# Fitting an antibody to translation initiation factor 2 subunit beta

A helix, a neighboring strand and nearby loops form the surface that this antibody Fv covers on translation initiation factor 2 subunit beta from Methanothermobacter thermautotrophicus. Every structure and binding outcome here comes from calculation, not experiment.

Target sequence: MDDYEKLLERAIDQLPPEVFETKRFEVPKAYSVIQGNRTFIQNFREVADALNRDPQHLLKFLLRELGTAGNLEGGRAILQGKFTHFLINERIEDYVNKFVICHECNRPDTRIIREGRISLLKCEACGAKAPLKNV

Starting design: VH: QVELVQSGAEVKKPGESLKISCKGSGYTSRDQFIGWVRQAPGKGLEWMGIISIRSSYIRYSPSFQGQVTISADKSISTAYLQWSSLKASDTAMYYCATLEQGRSLRLYWGQGTLVTVSS VL: DIALTQPASVSGSPGQSITISCTGTSSDVLSLDVVSWYQQHPGKAPKLMIYDVSKRPSGVSNRFSGSKSGNTASLTISGLQAEDEADYYCSSYDYIDDIFVFGGGTKLTVL

The predicted pose of the binder on its target:
Amino acid sequence: MDDYEKLLERAIDQLPPEVFETKRFEVPKAYSVIQGNRTFIQNFREVADALNRDPQHLLKFLLRELGTAGNLEGGRAILQGKFTHFLINERIEDYVNKFVICHECNRPDTRIIREGRISLLKCEACGAKAPLKNV
Amino acid sequence: QVELVQSGAEVKKPGESLKISCKGSGYTSRDQFIGWVRQAPGKGLEWMGIISIRSSYIRYSPSFQGQVTISADKSISTAYLQWSSLKASDTAMYYCATLEQGRSLRLYWGQGTLVTVSS
Amino acid sequence: DIALTQPASVSGSPGQSITISCTGTSSDVLSLDVVSWYQQHPGKAPKLMIYDVSKRPSGVSNRFSGSKSGNTASLTISGLQAEDEADYYCSSYDYIDDIFVFGGGTKLTVL
Repeated sequence: MDDYEKLLERAIDQLPPEVFETKRFEVPKAYSVIQGNRTFIQNFREVADALNRDPQHLLKFLLRELGTAGNLEGGRAILQGKFTHFLINERIEDYVNKFVICHECNRPDTRIIREGRISLLKCEACGAKAPLKNV
Repeated sequence: QVELVQSGAEVKKPGESLKISCKGSGYTSRDQFIGWVRQAPGKGLEWMGIISIRSSYIRYSPSFQGQVTISADKSISTAYLQWSSLKASDTAMYYCATLEQGRSLRLYWGQGTLVTVSS
Repeated sequence: DIALTQPASVSGSPGQSITISCTGTSSDVLSLDVVSWYQQHPGKAPKLMIYDVSKRPSGVSNRFSGSKSGNTASLTISGLQAEDEADYYCSSYDYIDDIFVFGGGTKLTVL
């Protein structure tokens, strides 16, 4: 471990825990439009890509959480029903907390892996693995 | 039907702190969103921000970011609007409003809380 | 910046029809498919009159109707009555700033 890293670790240990939110992961904002009885998430692919997640996995989560049906079309998601921006982005925050953020170190540097029949959240920053419930 | 009941009118001096409340009842869904709207005397309606009671997810209007604090207490279905140091220009009627289940942009309003800030 | 522009005032006589306009400044960001209209009497909270452009909530008179054309939404009040005298606000959602946007309000006077 080089001297810079040791110095940085000592500085971090001296701060109150609440201050360590300086590396806060910013969830990309979904932009949606309600047209008729449908809601279109225009930048859906971009949101999933920023989370480093499969768009189908994110969509499946949203459909279950919102109690509706939908599909991907190009780079957008199409939901049946009328849903506000706020509701959609709140649910995306739920997704991030459940399927993206490492519960050991609170970093978003994670991916979903399979070992047998079990899905795991693997943290690339700290190496932690935690079981995930299926979407 | 959802009902929003706000705390009573306030008369304050500049520099004082204040926390006003908005209690909701009659929700049929876990999607309980409370927004805050300001109306200065003789002026129109201004959106301040919104909070989810369930998750505490918050979005502020850019004009109000850093000017007020919005918070919630899930256990009593109550949202709060708070100032650390009131100004005379904070004199206004403050409404809370809720989205019906977060579906459609329909706002249902509380009765308002008049805040008067004067020397 | 997103704005909804309304006339400052409109007037009409009892029994007439009047229309209040609401014009958006940036149609790419603001969907007029979700325009709502609110009535506010002095000293009272706003009341929802029209949502999703043209839908009336339960308890709102069918004298109130909404429509849109291009980047302009309209509230029409037919058979004008004295109790219709109030301020009227349109509202929609700004997808860039993630906020509700209100028009400046229209004072309706019943002569």

Numbering runs sequentially along each chain. Antibody residues are marked heavy or light; all others belong to the target.

## The heavy chain along the helix

Problem: What does heavy Q101Y, in CDR-H3, do to the starting design?

Solution: Predicted binding is about the same. Glutamine only grazes Leu87, whereas tyrosine rests against Phe83, Thr84 and Leu87 and hydrogen-bonds to Thr84. Heavy Gly102 trades its bonds with Thr84 for one with Lys82, so gains and losses may cancel. The start remains the working design.

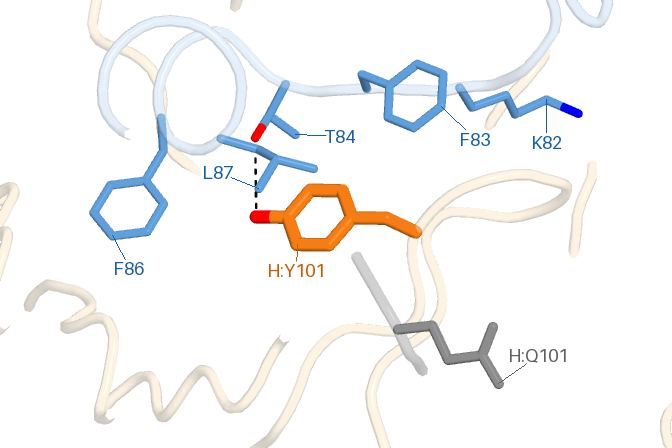
Heavy Q101Y near Phe83, Thr84 and Leu87, with the old side chain gray, the new orange and target residues blue. Throughout, dashed lines are the polar contacts of just the one model drawn; a bond that most other predictions lack is treated as absent in the text.

Problem: How does heavy F33Y/Y57N, spanning CDR-H1 and CDR-H2, fare?

Solution: The calculation is indifferent, and the mutant is set aside. Heavy Tyr33 keeps the ring's packing and adds a hydrogen bond to Arg91. Heavy Asn57 still touches Phe86 but exchanges broader packing for hydrogen bonds to Glu90 and Glu93.

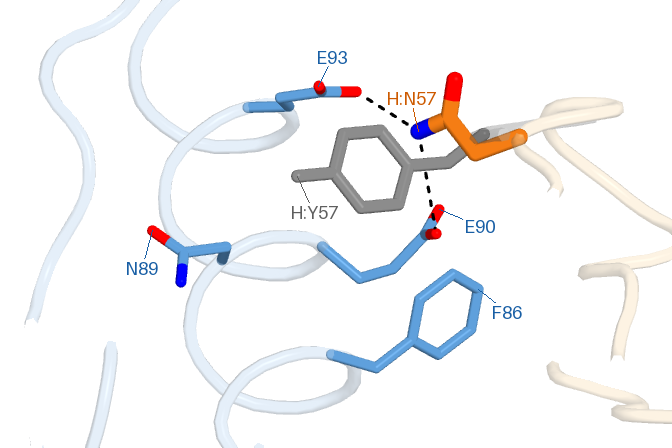
Heavy Y57N beside Phe86, Asn89, Glu90 and Glu93.

Problem: What follows from heavy G102L/light D33Y, in CDR-H3 and CDR-L1?

Solution: The pair is predicted to impair binding and is dropped. Heavy Leu102 meets Leu87 but lacks glycine's backbone bonds to Thr84. Light Asp33 brushes Ile34 through Gly36, while its replacement finds no lasting partner. Either larger side chain may fit poorly.

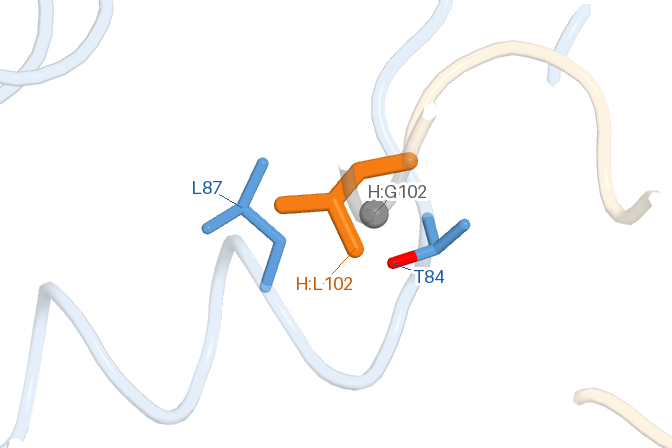
Heavy G102L with Thr84 and Leu87.

Problem: What is the effect of heavy S52R, in CDR-H2?

Solution: It is strongly disfavored by the calculation and discarded. Serine sits against Phe86 and hydrogen-bonds to Glu90. The mutant cannot be placed reliably, so its contacts are unknown; arginine may be too large here despite the nearby negative charge.

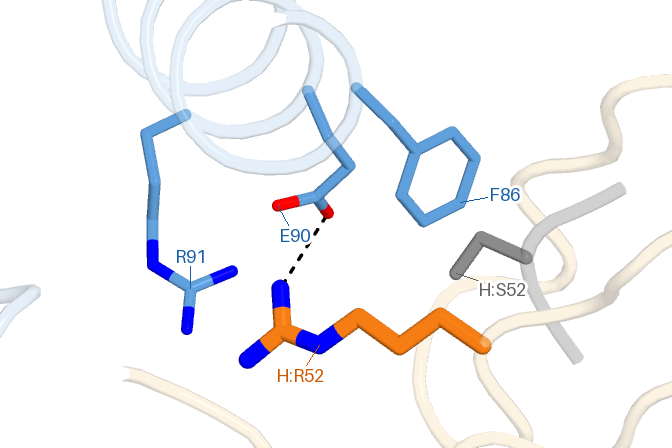
Heavy S52R with Phe86, Glu90 and Arg91.

## The light chain between strand and helix

Problem: How does light Y95Q/D97W, in CDR-L3, compare?

Solution: It is predicted to improve binding greatly and becomes the working design. Light Tyr95 lies against Tyr31, Val33 and His85; glutamine keeps Val33 and bonds to the Ile34 backbone and, through its own backbone, to His85. Light Asp97 scarcely reaches Lys29, and tryptophan has no stable contact. Heavy Gln101 takes over bonding to Thr84. The new bonds may help, but neither substitution can be credited alone.

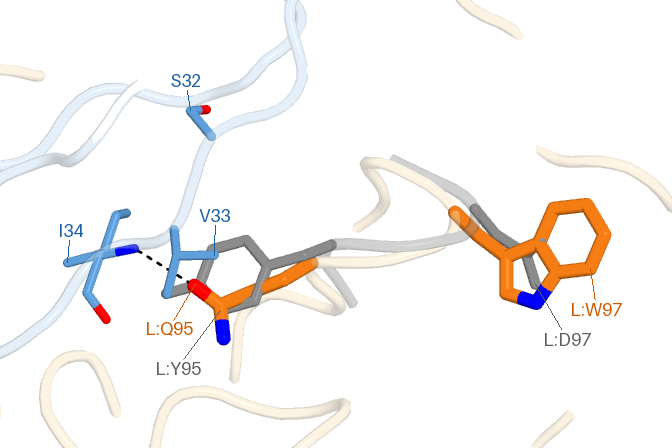
Light Y95Q/D97W with Ser32, Val33 and Ile34.

Problem: What happens with light L30R, in CDR-L1?

Solution: Predicted binding hardly moves, so leucine stays. It has no consistent partner, while arginine reaches Tyr31 and Val33 and hydrogen-bonds to the former. Losses elsewhere, including heavy Arg30's salt bridge to Glu65, may offset this.

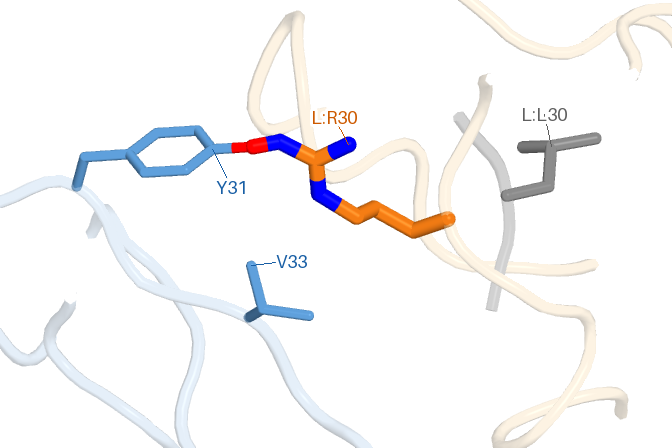
Light L30R beside Tyr31 and Val33.

Problem: What does light D98N, in CDR-L3, do?

Solution: The calculation heavily disfavors it, and aspartate is retained. In the working design, light Asp98 touches His85 and Phe86 and hydrogen-bonds to the Phe86 backbone. Asparagine keeps only His85, and the antibody shifts. A carboxylate plausibly suits the start of this helix, where backbone NH groups need acceptors.

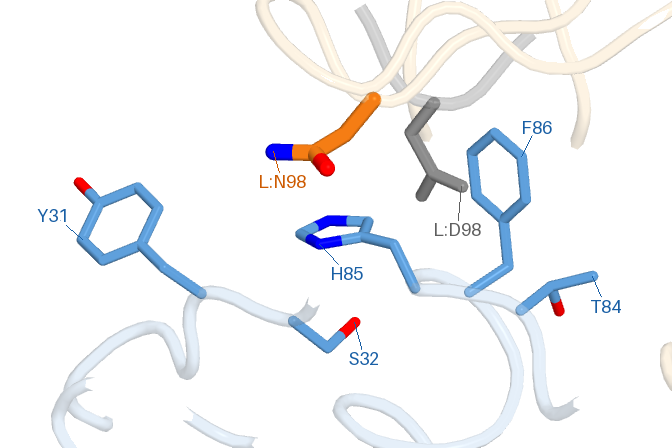
Light D98N near Thr84, His85 and Phe86.

## The helix face and its flanks

Problem: How does heavy F33H, in CDR-H1, fare?

Solution: This substitution is predicted to improve binding and is carried forward. Histidine preserves phenylalanine's packing against Phe86 and Leu87 and adds a hydrogen bond to Glu90. A compact polar ring seems to suit this boundary between hydrophobic and acidic surface; the longer tyrosine tried earlier bonds to Arg91 instead.

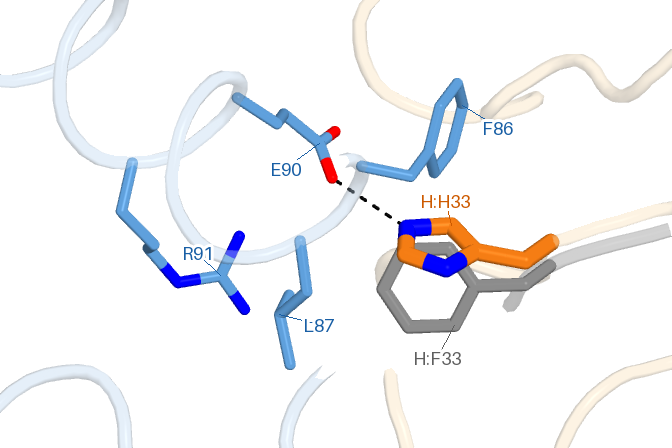
Heavy F33H with Phe86, Leu87 and Glu90.

Problem: What comes of light S31N/Q95Y, in CDR-L1 and CDR-L3?

Solution: The calculation shows no real preference, and neither is kept. Serine only skims Ile34, whereas both new residues bond to its backbone. Light Tyr95 also reaches Leu7 but loses the His85 bond, and light Asp52 loses its salt bridge to Lys82, perhaps evening the balance.

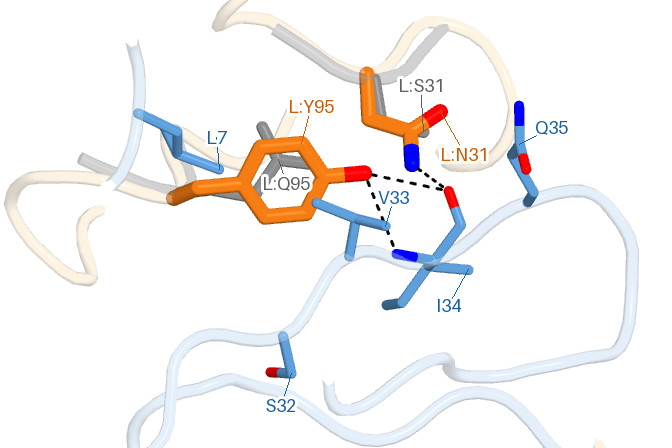
Light S31N/Q95Y near Leu7, Val33 and Ile34.

Problem: How does heavy Y57R/light Q95Y, in CDR-H2 and CDR-L3, compare?

Solution: Modelled binding stays level, so the working design stands. Heavy Arg57 retains most of tyrosine's helix packing and forms a salt bridge with Glu93. Light Tyr95 again bonds to Ile34 instead of His85. Light Asp98 loses its hold on Phe86, which may cancel any gain.

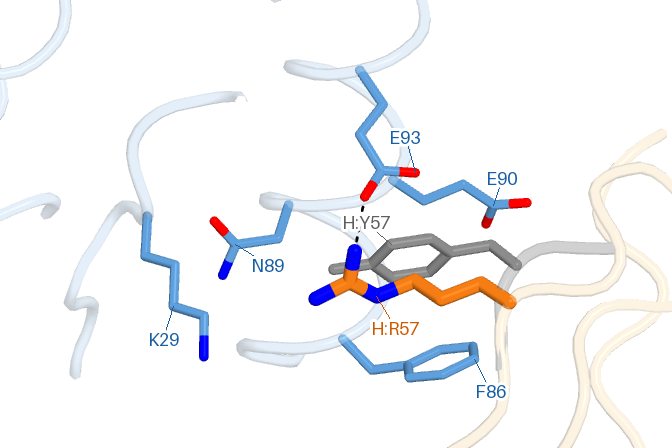
Heavy Y57R beside Phe86, Glu90 and Glu93.

## The strand, the Lys82 loop and the charged rim

Problem: What is the effect of light V34S, in CDR-L1?

Solution: Little change is predicted, and valine remains. Hydrophobic contact with Ile34 gives way to a hydrogen bond with Lys82, apparently an even exchange.

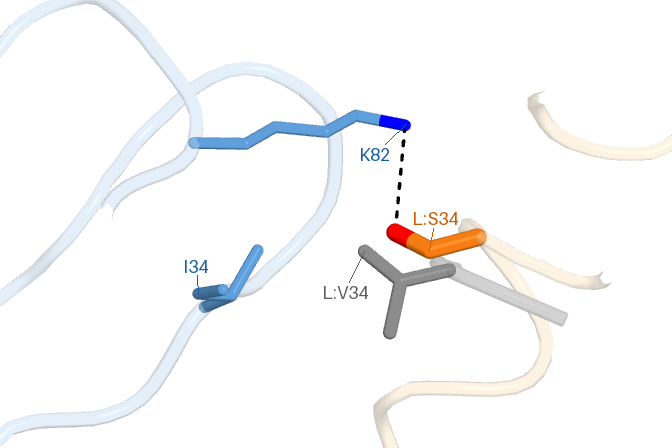
Light V34S with Ile34 and Lys82.

Problem: What does heavy Q101Y/light L30R, combining two earlier substitutions, do?

Solution: The pair is slightly favored by the calculation and joins the working design. Heavy Tyr101 gives up glutamine's hydrogen bonds to Thr84 but extends the packing to Phe83. Light Arg30 meets Gln35, where leucine has no regular contact. Each is neutral alone in an earlier design, so the gain may reflect their pairing or the changed surroundings.

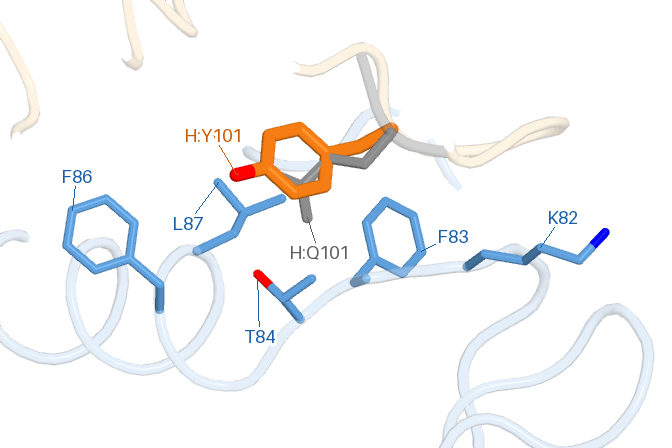
Heavy Q101Y beside Phe83, Thr84 and Leu87.

Problem: What happens with light Q95V, in CDR-L3?

Solution: Predicted binding is essentially unchanged, and glutamine stays. Valine loses the contacts with Val33 and Ile34 but keeps the backbone bond to His85. Light Ser31 picks up a bond to Ile34, suggesting that neighbors can cover for glutamine's side chain.

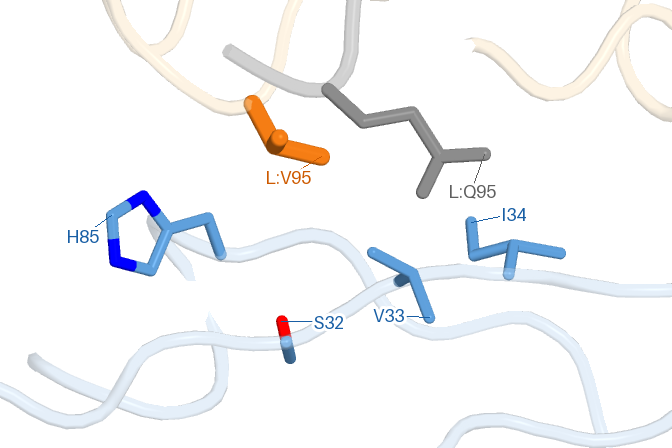
Light Q95V near Val33, Ile34 and His85.

Problem: How does heavy R54G/light R30G, in CDR-H2 and CDR-L1, fare?

Solution: This mutant is predicted to impair binding and is not adopted. Heavy Arg54's salt bridges to Glu90 and Asp94 vanish, as do light Arg30's contact with Gln35 and heavy His33's bond to Glu90. Neither glycine engages the target. Lost charge pairing is a likely cause, though the two effects cannot be separated.

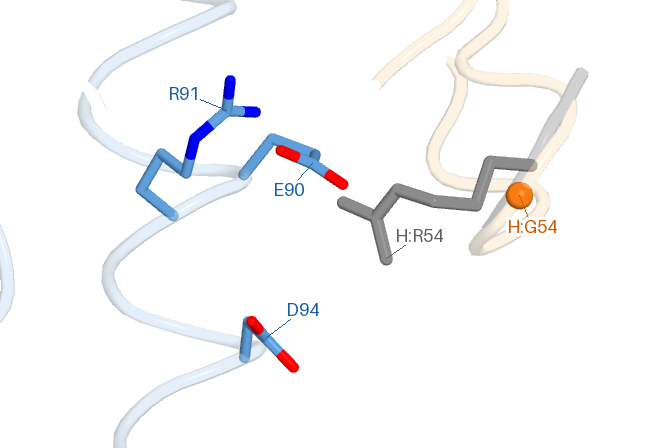
Heavy R54G with Glu90, Arg91 and Asp94.

## The whole interface

The best design carries heavy F33H/Q101Y and light L30R/Y95Q/D97W. It is predicted to bind far better than the start, with a confidently modelled interface.

Final design: VH: QVELVQSGAEVKKPGESLKISCKGSGYTSRDQHIGWVRQAPGKGLEWMGIISIRSSYIRYSPSFQGQVTISADKSISTAYLQWSSLKASDTAMYYCATLEYGRSLRLYWGQGTLVTVSS VL: DIALTQPASVSGSPGQSITISCTGTSSDVRSLDVVSWYQQHPGKAPKLMIYDVSKRPSGVSNRFSGSKSGNTASLTISGLQAEDEADYYCSSYDQIWDIFVFGGGTKLTVL

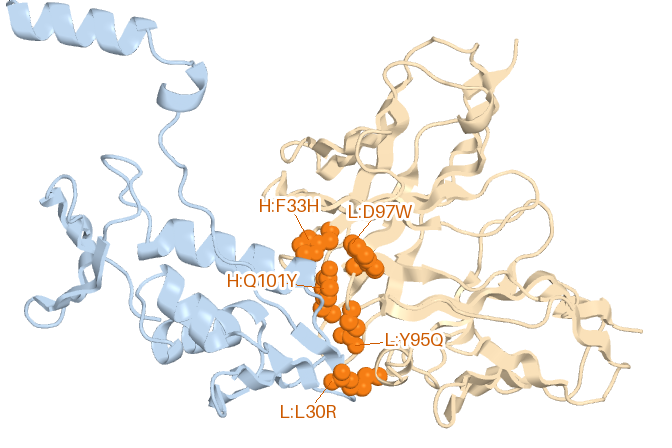
The final complex, with the target pale blue, the antibody pale orange and changed side chains as orange spheres.

The predictions favor a binder centered on Phe86 and Glu90. The clearest preferences are a carboxylate at light 98 for the start of the helix, a compact hydrogen-bonding ring at heavy 33, and small serine over arginine at heavy 52. Light Gln95 and light Trp97 are strongly favored as a pair, although light 95 tolerates other side chains and the contacts leave tryptophan's role unexplained.

With less certainty, the calculations favor arginine at heavy 54 facing Glu90 and Asp94, and tyrosine at heavy 101 together with arginine at light 30. They argue against neutralizing light 98, crowding heavy 52, enlarging heavy 102 and light 33 together, or cutting both heavy 54 and light 30 back to glycine.